Interviewer: A phenylalanine on one strand of our target, a phage protein, meets both helices of a 64-residue minibinder.

The target sequence is: MCSAYNEPSFSERVQCYISRKEEIEAEYKSKMKALNEEAAADIIANCPIKVGDVYVTESNNAWGVKRQYYKVAKLEANVDGTVVAYGYKRKLDKTWGKRDNIFMFVASIYNDFNIKKFTKVENYDS

The starting binder is: SLLEDDEDNGDKMTRSEAMLVIDMIKDNMAIVRNSSHIFERRSAQRAIMILMEAILQYLEDAAQ

The two are predicted to dock like this:
Amino acid sequence: MCSAYNEPSFSERVQCYISRKEEIEAEYKSKMKALNEEAAADIIANCPIKVGDVYVTESNNAWGVKRQYYKVAKLEANVDGTVVAYGYKRKLDKTWGKRDNIFMFVASIYNDFNIKKFTKVENYDS
Amino acid sequence: SLLEDDEDNGDKMTRSEAMLVIDMIKDNMAIVRNSSHIFERRSAQRAIMILMEAILQYLEDAAQ
Repeated sequence: MCSAYNEPSFSERVQCYISRKEEIEAEYKSKMKALNEEAAADIIANCPIKVGDVYVTESNNAWGVKRQYYKVAKLEANVDGTVVAYGYKRKLDKTWGKRDNIFMFVASIYNDFNIKKFTKVENYDS
Repeated sequence: SLLEDDEDNGDKMTRSEAMLVIDMIKDNMAIVRNSSHIFERRSAQRAIMILMEAILQYLEDAAQ
């Protein structure tokens, strides 16, 4: 409760400083969120990686080369130039797994979204 | 399971896939250490955080 006279108590002044700090932090967070959303949309629109794209990895072990296929379900971008791909993983019977959020890779604008070890499969469904 | 297994699991990262993620972490750590471009370094730092979260998910799934 505010004093009816003109001077707030020390405790009231401290609460005011805390409130002002929280307002500044909230405004900063809101502006950063808006900027990131704008940048993310632009980055995704200009990124060669698209939802629905199929990628394959190869790994070598003692038994030979193993290939694993992924289909992009979701892309998340950030103003810092990163694009994260999540998707489906292909099962041995060549149907897609049920989870649509399996981590695939993170790519960067700073190397033109080149993804080490992942190769795009052109015309997968053709 | 923690053992390398050919089990068909479309809902989990395998050990081989986790090793690919670790290679990506190493590559991004090299960028953080060696790049003269501050924004490239910051992008690589974020990439490392994302890749580490994927490894943590793998370890949690493997520990069951």

How do they fit together?

Designer: Everything said here about binding, structures and outcomes alike, comes from computational prediction rather than measurement. That phenylalanine is target F103. Binder helix 1 also reaches target K89, K116 and K117, helix 2 lies against target D80, V106 and Y110, and the binder's N-terminal loop follows a target loop. Each round mutates the best design so far, the template.

Interviewer: Binder loop residues D8 and D11 hydrogen-bond to the target backbone, D8 at L92 and D11 at K98 and R99. A54, in helix 2, touches target F103. Is D8W+D11Y+A54W worth it?

Designer: Probably not; binding is predicted to fall sharply. No reliable pose emerges. Lost hydrogen bonds or added bulk could be responsible.

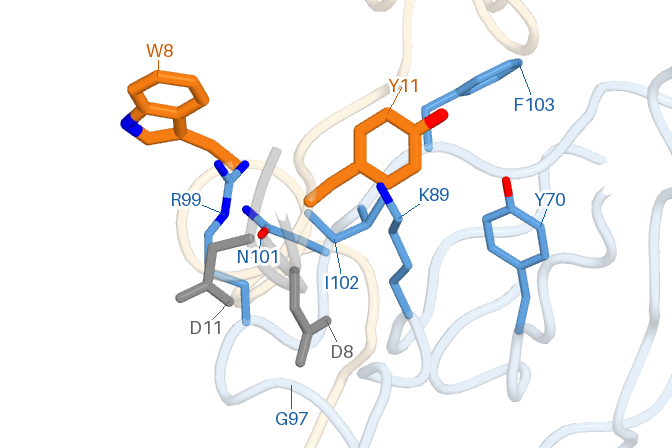
D11Y and D8W, laid onto the earlier pose near target K89 and R99, with old side chains gray, new ones orange and target residues blue. Throughout, dashed lines are the polar contacts of just the one model drawn; the text follows the consensus of the predictions, so the two can differ.

Interviewer: L51 in helix 2 rests on target F103 and V106. What is your best estimate: does L51Q strengthen, weaken or preserve binding?

Designer: Strengthens, by this estimate, and it becomes the template. Q51 keeps F103 but leaves V106. Binder R46 gains a hydrogen bond to target T82, while S43 loses one to target S108. The helix may settle differently, though these contacts don't clearly explain the gain.

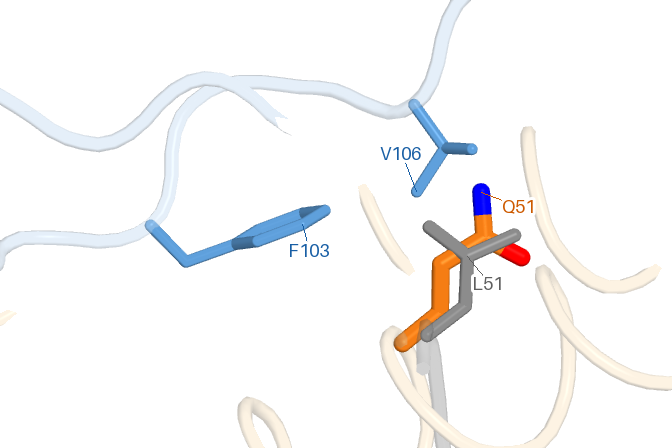
L51Q beside target F103 and V106.

Interviewer: Binder E7 has no stable partner, D11 holds the target backbone, and E40 in helix 2 touches target Y110. Would binding be better or worse after E7S+D11N+E40S?

Designer: Much worse, as modelled. N11 still touches R99 but loses the hydrogen bonds, S40 only grazes Y110, and D8 stops packing against target L92. A looser loop is one plausible cause.

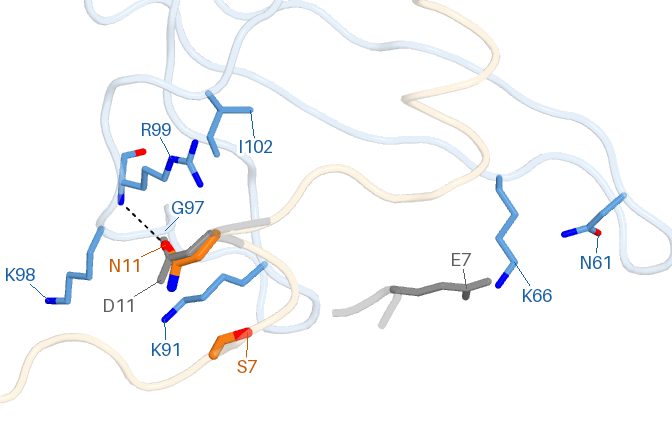
D11N and E7S with target K66, K98 and R99.

Interviewer: M24 in helix 1 brushes target F103, M104, K116 and F118. Is M24I worth making?

Designer: Probably not; a large loss is predicted. I24 leans on target K117, the S43 bond to target S108 returns, and the R46 bond to target T82 goes. Isoleucine branches near the backbone, which may disturb how the helices sit.

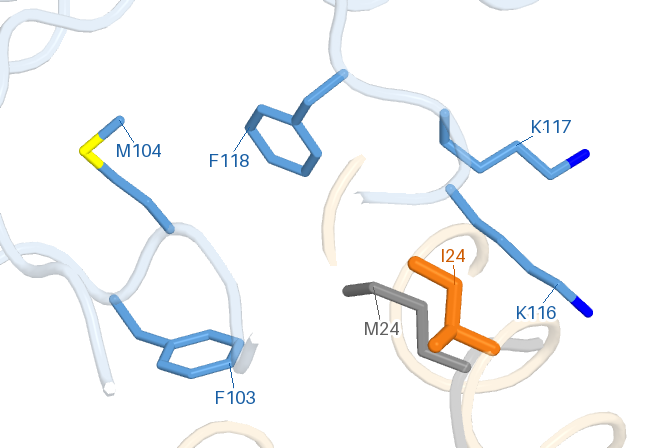
M24I among target F103, M104, K117 and F118.

Interviewer: Binder V21 and Q51 both touch target F103, while E7 has no lasting contact. What is your estimate for E7Q+V21M+Q51I?

Designer: It preserves binding, by this estimate, so the template stays. M21 and I51 keep F103, binder M24 joins them, and binder D23 pairs with target K117. This patch seems to accept several side chains.

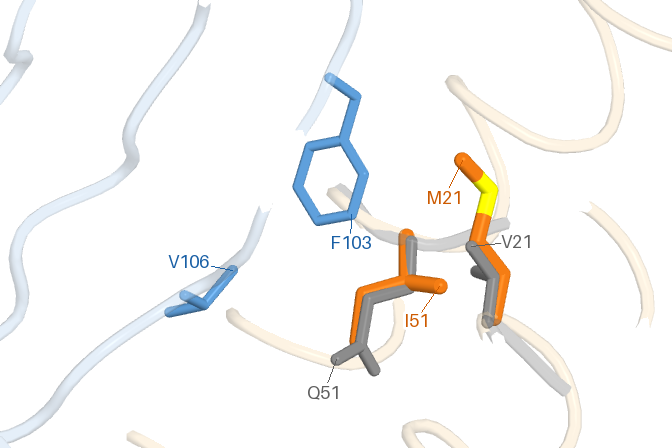
Q51I and V21M with target F103 and V106.

Interviewer: L20 in helix 1 lies against target T57 and K117. Better or worse after L20E?

Designer: Far worse, the prediction says. E20 forms a salt bridge with K117 but leaves T57, and the binder loop loses contacts with target L92 and K89. A charge pair probably cannot replace leucine's nonpolar packing.

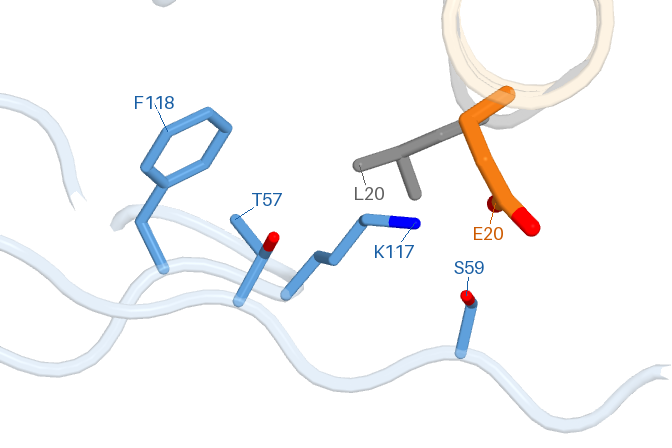
L20E near target T57, K117 and F118.

Interviewer: In the binder loop, E4 has no regular partner and M13 grazes target K89. R46, in helix 2, touches target N78, salt-bridges D80 and hydrogen-bonds T82. Is E4V+M13W+R46N worthwhile?

Designer: Probably not; binding is predicted to fall. V4 brushes target K66 and R67, and W13 reaches F103. N46 hydrogen-bonds D80 and T82 but gives up N78 and the salt bridge, while binder N9 loses its backbone bond to K89. Any of these losses might matter.

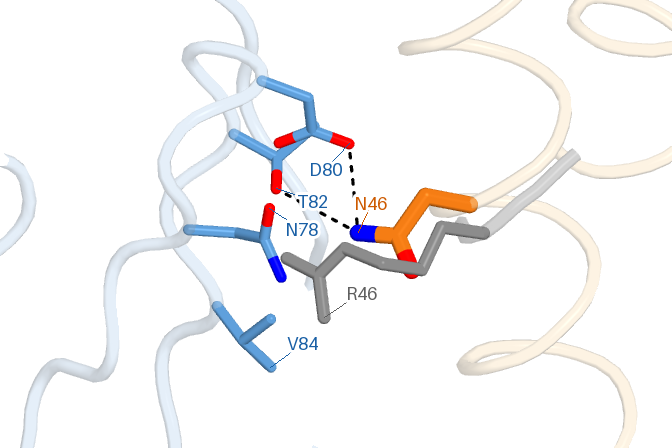
R46N with target N78, D80 and T82.

Interviewer: Binder D8 sits against target L92 and bonds to its backbone. Does D8E strengthen, weaken or preserve binding?

Designer: Weakens, by this estimate. E8 finds no stable contact, and N9 again lets go of target K89. The charge is unchanged, so the extra methylene probably spoils the geometry.

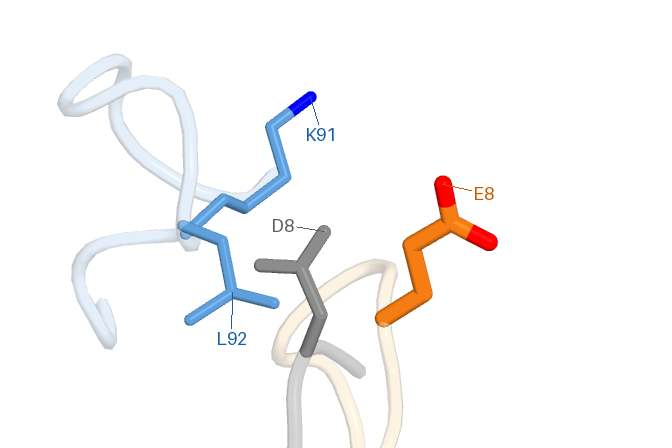
D8E beside target K91 and L92.

Interviewer: Binder G10 skims target K89, K91, G97 and I102, D11 holds the target backbone, and R46 engages target N78, D80 and T82. Better or worse after G10D+D11F+R46L?

Designer: Much worse is the prediction, with no dependable pose to inspect. Removing two polar anchors and a flexible glycine offers several possible causes.

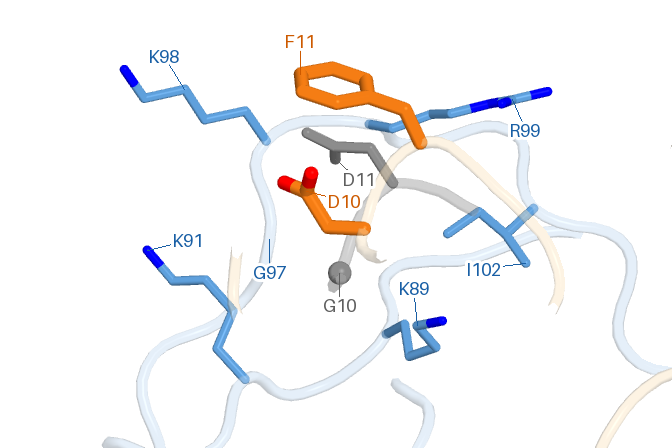
G10D and D11F with target K89, K98 and R99.

Interviewer: D8 holds target L92, N9's backbone bonds to target K89, and L20 covers target T57 and K117. Is D8W+N9Y+L20D worth it?

Designer: Probably not; predicted binding drops steeply. The binder adopts another pose, in which W8 just brushes target R99 and neither Y9 nor D20 holds a contact. That fits the earlier single mutations at 8 and 20, without singling out either.

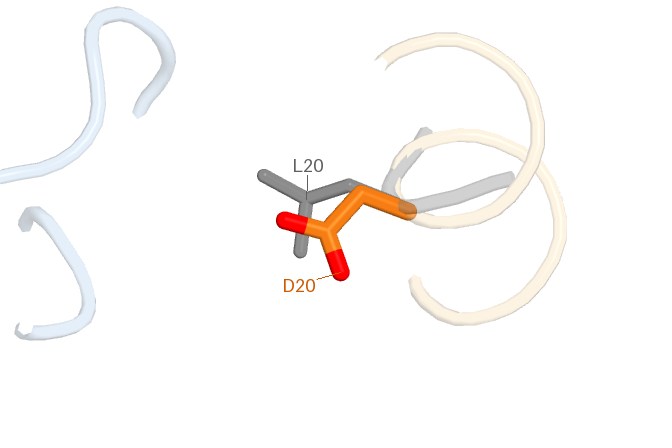
L20D, with the old binder laid onto the new pose and no target residue near enough to draw.

Interviewer: D11 bonds to the target backbone, E17 in helix 1 salt-bridges target K89, and S43 in helix 2 touches target D80 and Y110. Your estimate for D11Y+E17R+S43Y?

Designer: It greatly weakens binding, by this estimate, and leaves the pose uncertain. Arginine could repel K89, and either tyrosine could crowd the interface.

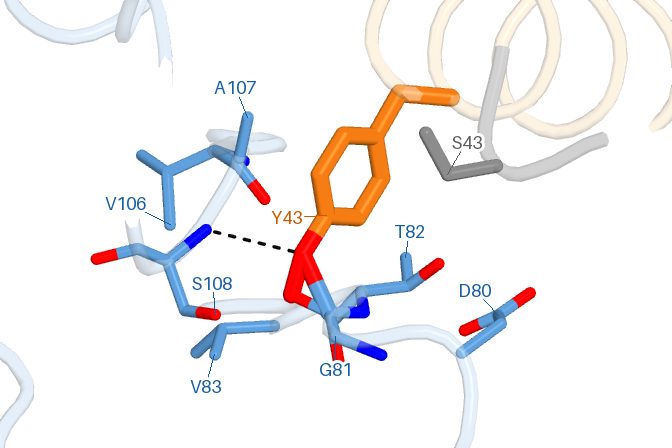
S43Y near target D80, V106 and S108.

Interviewer: Binder E40 rests on target Y110. Better or worse after E40A?

Designer: Worse, as computed. A40 still touches Y110, and S43 regains its bond to target S108, so the contacts don't explain it. Perhaps the longer glutamate covers the ring better.

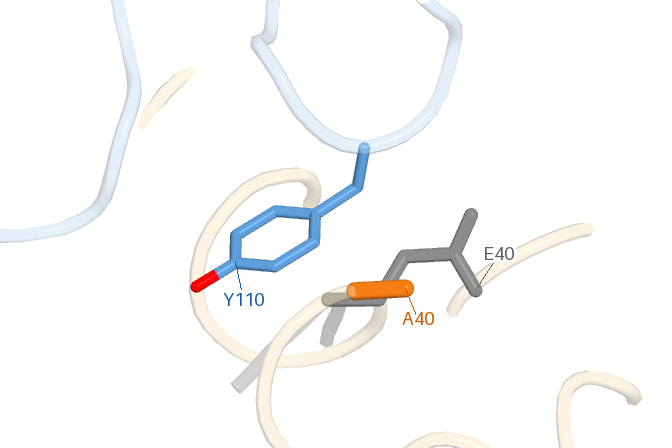
E40A beside target Y110.

Interviewer: D11 lies against target R99 and bonds to the backbone there and at K98. Is D11W alone worth trying?

Designer: Probably not; a large fall in binding is expected. W11 still touches R99, but the hydrogen bonds vanish. A small carboxylate can accept bonds from backbone NH groups and complement these basic residues, and tryptophan's bulk apparently cannot compensate.

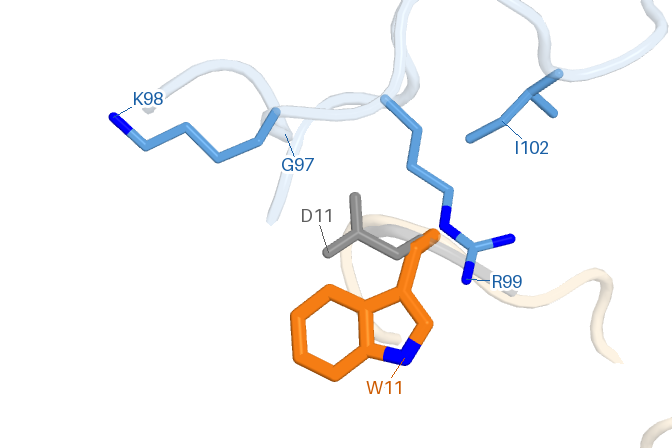
D11W with target G97, K98, R99 and I102.

Interviewer: E17 pairs with target K89. In helix 2, E53 has no steady partner and A54 touches target F103. Does E17D+E53K+A54V strengthen, weaken or preserve binding?

Designer: Strengthens, by this estimate, and all three mutations join L51Q in the template. D17 keeps the salt bridge and adds a hydrogen bond to target Y70, K53 stays unengaged, and V54 sits on F103. Binder I50 loses contact with target V84 and F103. The shorter acid may fit better, or valine may cover the ring better, but no mutation is isolated.

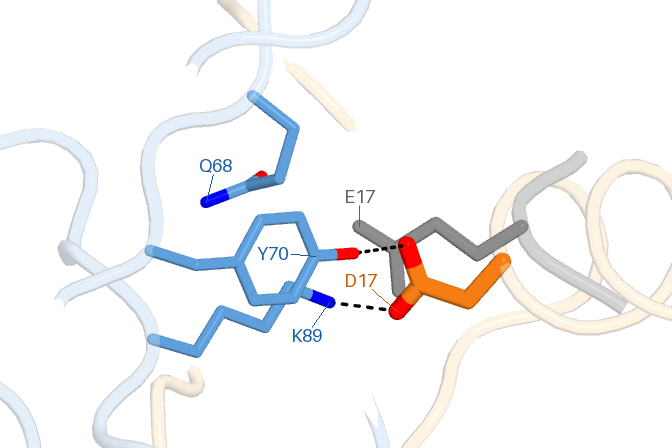
E17D with target Q68, Y70 and K89.

Interviewer: Binder D17 now links target Y70 and K89. Better or worse after D17Y?

Designer: Far worse, in the prediction. Y17 packs against target Y70 and F118 and bonds to the backbone of F103 and M104, but the salt bridge is gone. The negative charge seems to be worth more than those additions.

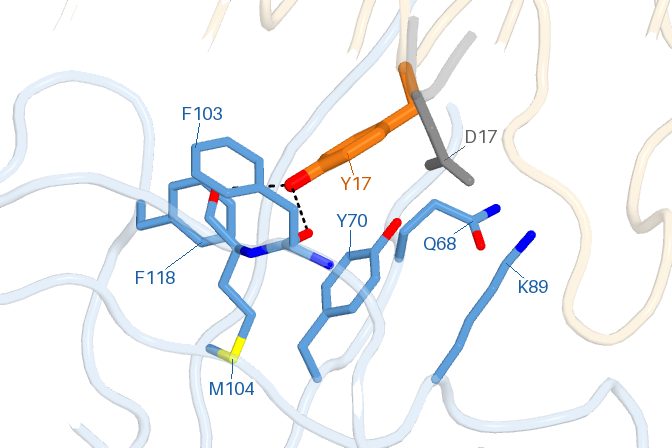
D17Y among target Y70, K89, F103, M104 and F118.

Interviewer: In this template, M24 rests on target F118. Is M24Q worth it?

Designer: Not for binding; little change is expected, and the template stays. Q24 bonds to the backbone of target M104 and touches F105, while binder D23 pairs with target K117. Like methionine, glutamine is flexible and unbranched near the backbone, which may explain why it fares better than isoleucine does in the earlier template.

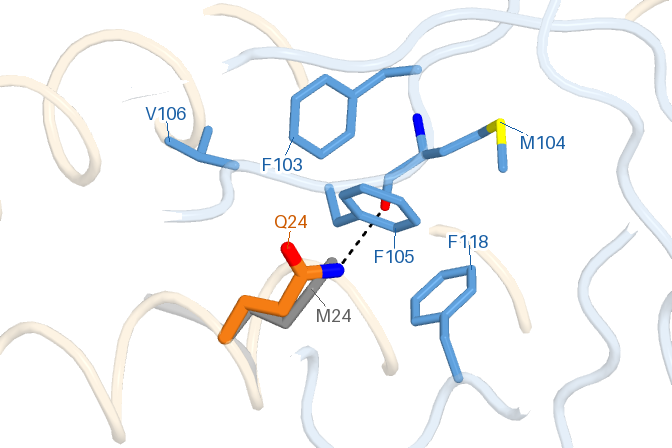
M24Q with target M104, F105 and F118.

Interviewer: L3, near the binder's N-terminus, only grazes target K66. Your estimate for L3Y?

Designer: It preserves binding, by this estimate, and is not carried forward. Y3 makes no lasting contact, so this position probably contributes little.

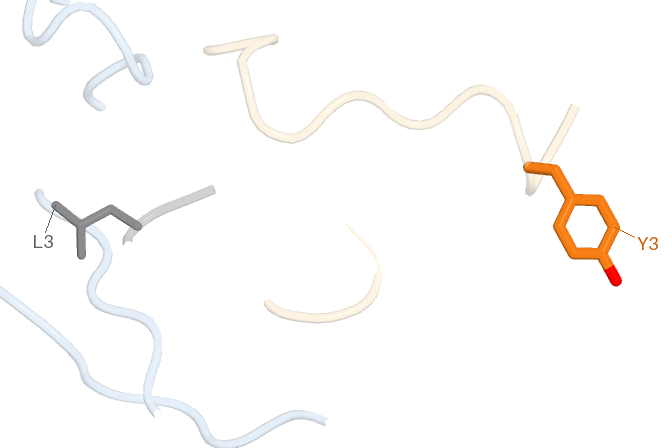
L3Y, with the old binder laid onto the new pose and no target residue within drawing distance.

Interviewer: D8 holds target L92 but sits near the like-charged target D93. S16 in helix 1 brushes target S59, and V54 touches target F103. Better or worse after D8Y+S16T+V54W?

Designer: Much worse, as predicted. Yet Y8 packs against target K89, K91 and L92, T16 against Q68, and W54 against Y86 and F103, while binder E7 pairs with target K66. Losing D8's backbone bond or crowding position 54 may outweigh the new contacts.

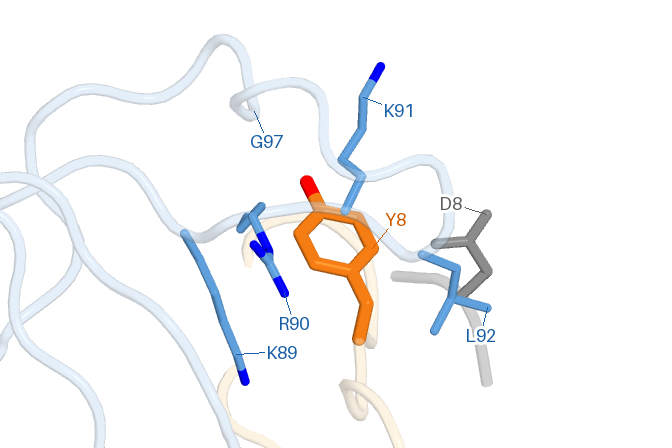
D8Y near target K89, K91 and L92, with the old binder laid onto the new pose.

Interviewer: Which design comes out best overall?

Designer: The one carrying E17D+L51Q+E53K+A54V. It is predicted to bind far better than the start, with a confidently modelled interface.

Its sequence is: SLLEDDEDNGDKMTRSDAMLVIDMIKDNMAIVRNSSHIFERRSAQRAIMIQMKVILQYLEDAAQ

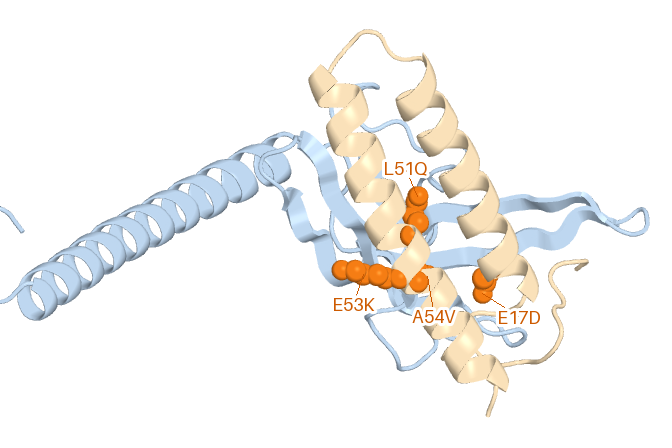
The final complex, with the target pale blue, the binder pale orange and side chains that differ from the start as orange spheres.

Interviewer: So what does this target want from a binder?

Designer: The predictions favor short acids in precise places: binder D8 and D11 against the target backbone at L92, K98 and R99, and D17 between target Y70 and K89. They also favor nonpolar leucine at 20 and a flexible methionine or glutamine at 24.

Around target F103, moderately sized side chains do well, here binder V21, Q51 and V54, with some latitude at 21 and 51. Binder A47 and I50 cover target V106, and D27 pairs with target K116, though none of those three is varied. Against target Y110, glutamate at 40 is preferred to alanine. R46 appears to suit target D80 and T82, although it is only ever changed alongside other residues.

The predictions argue against aromatics in place of the anchoring aspartates, a longer acid at 8, an acid at 20 and isoleucine at 24. On this surface, extra packing does not appear to repay the loss of a well-placed acid.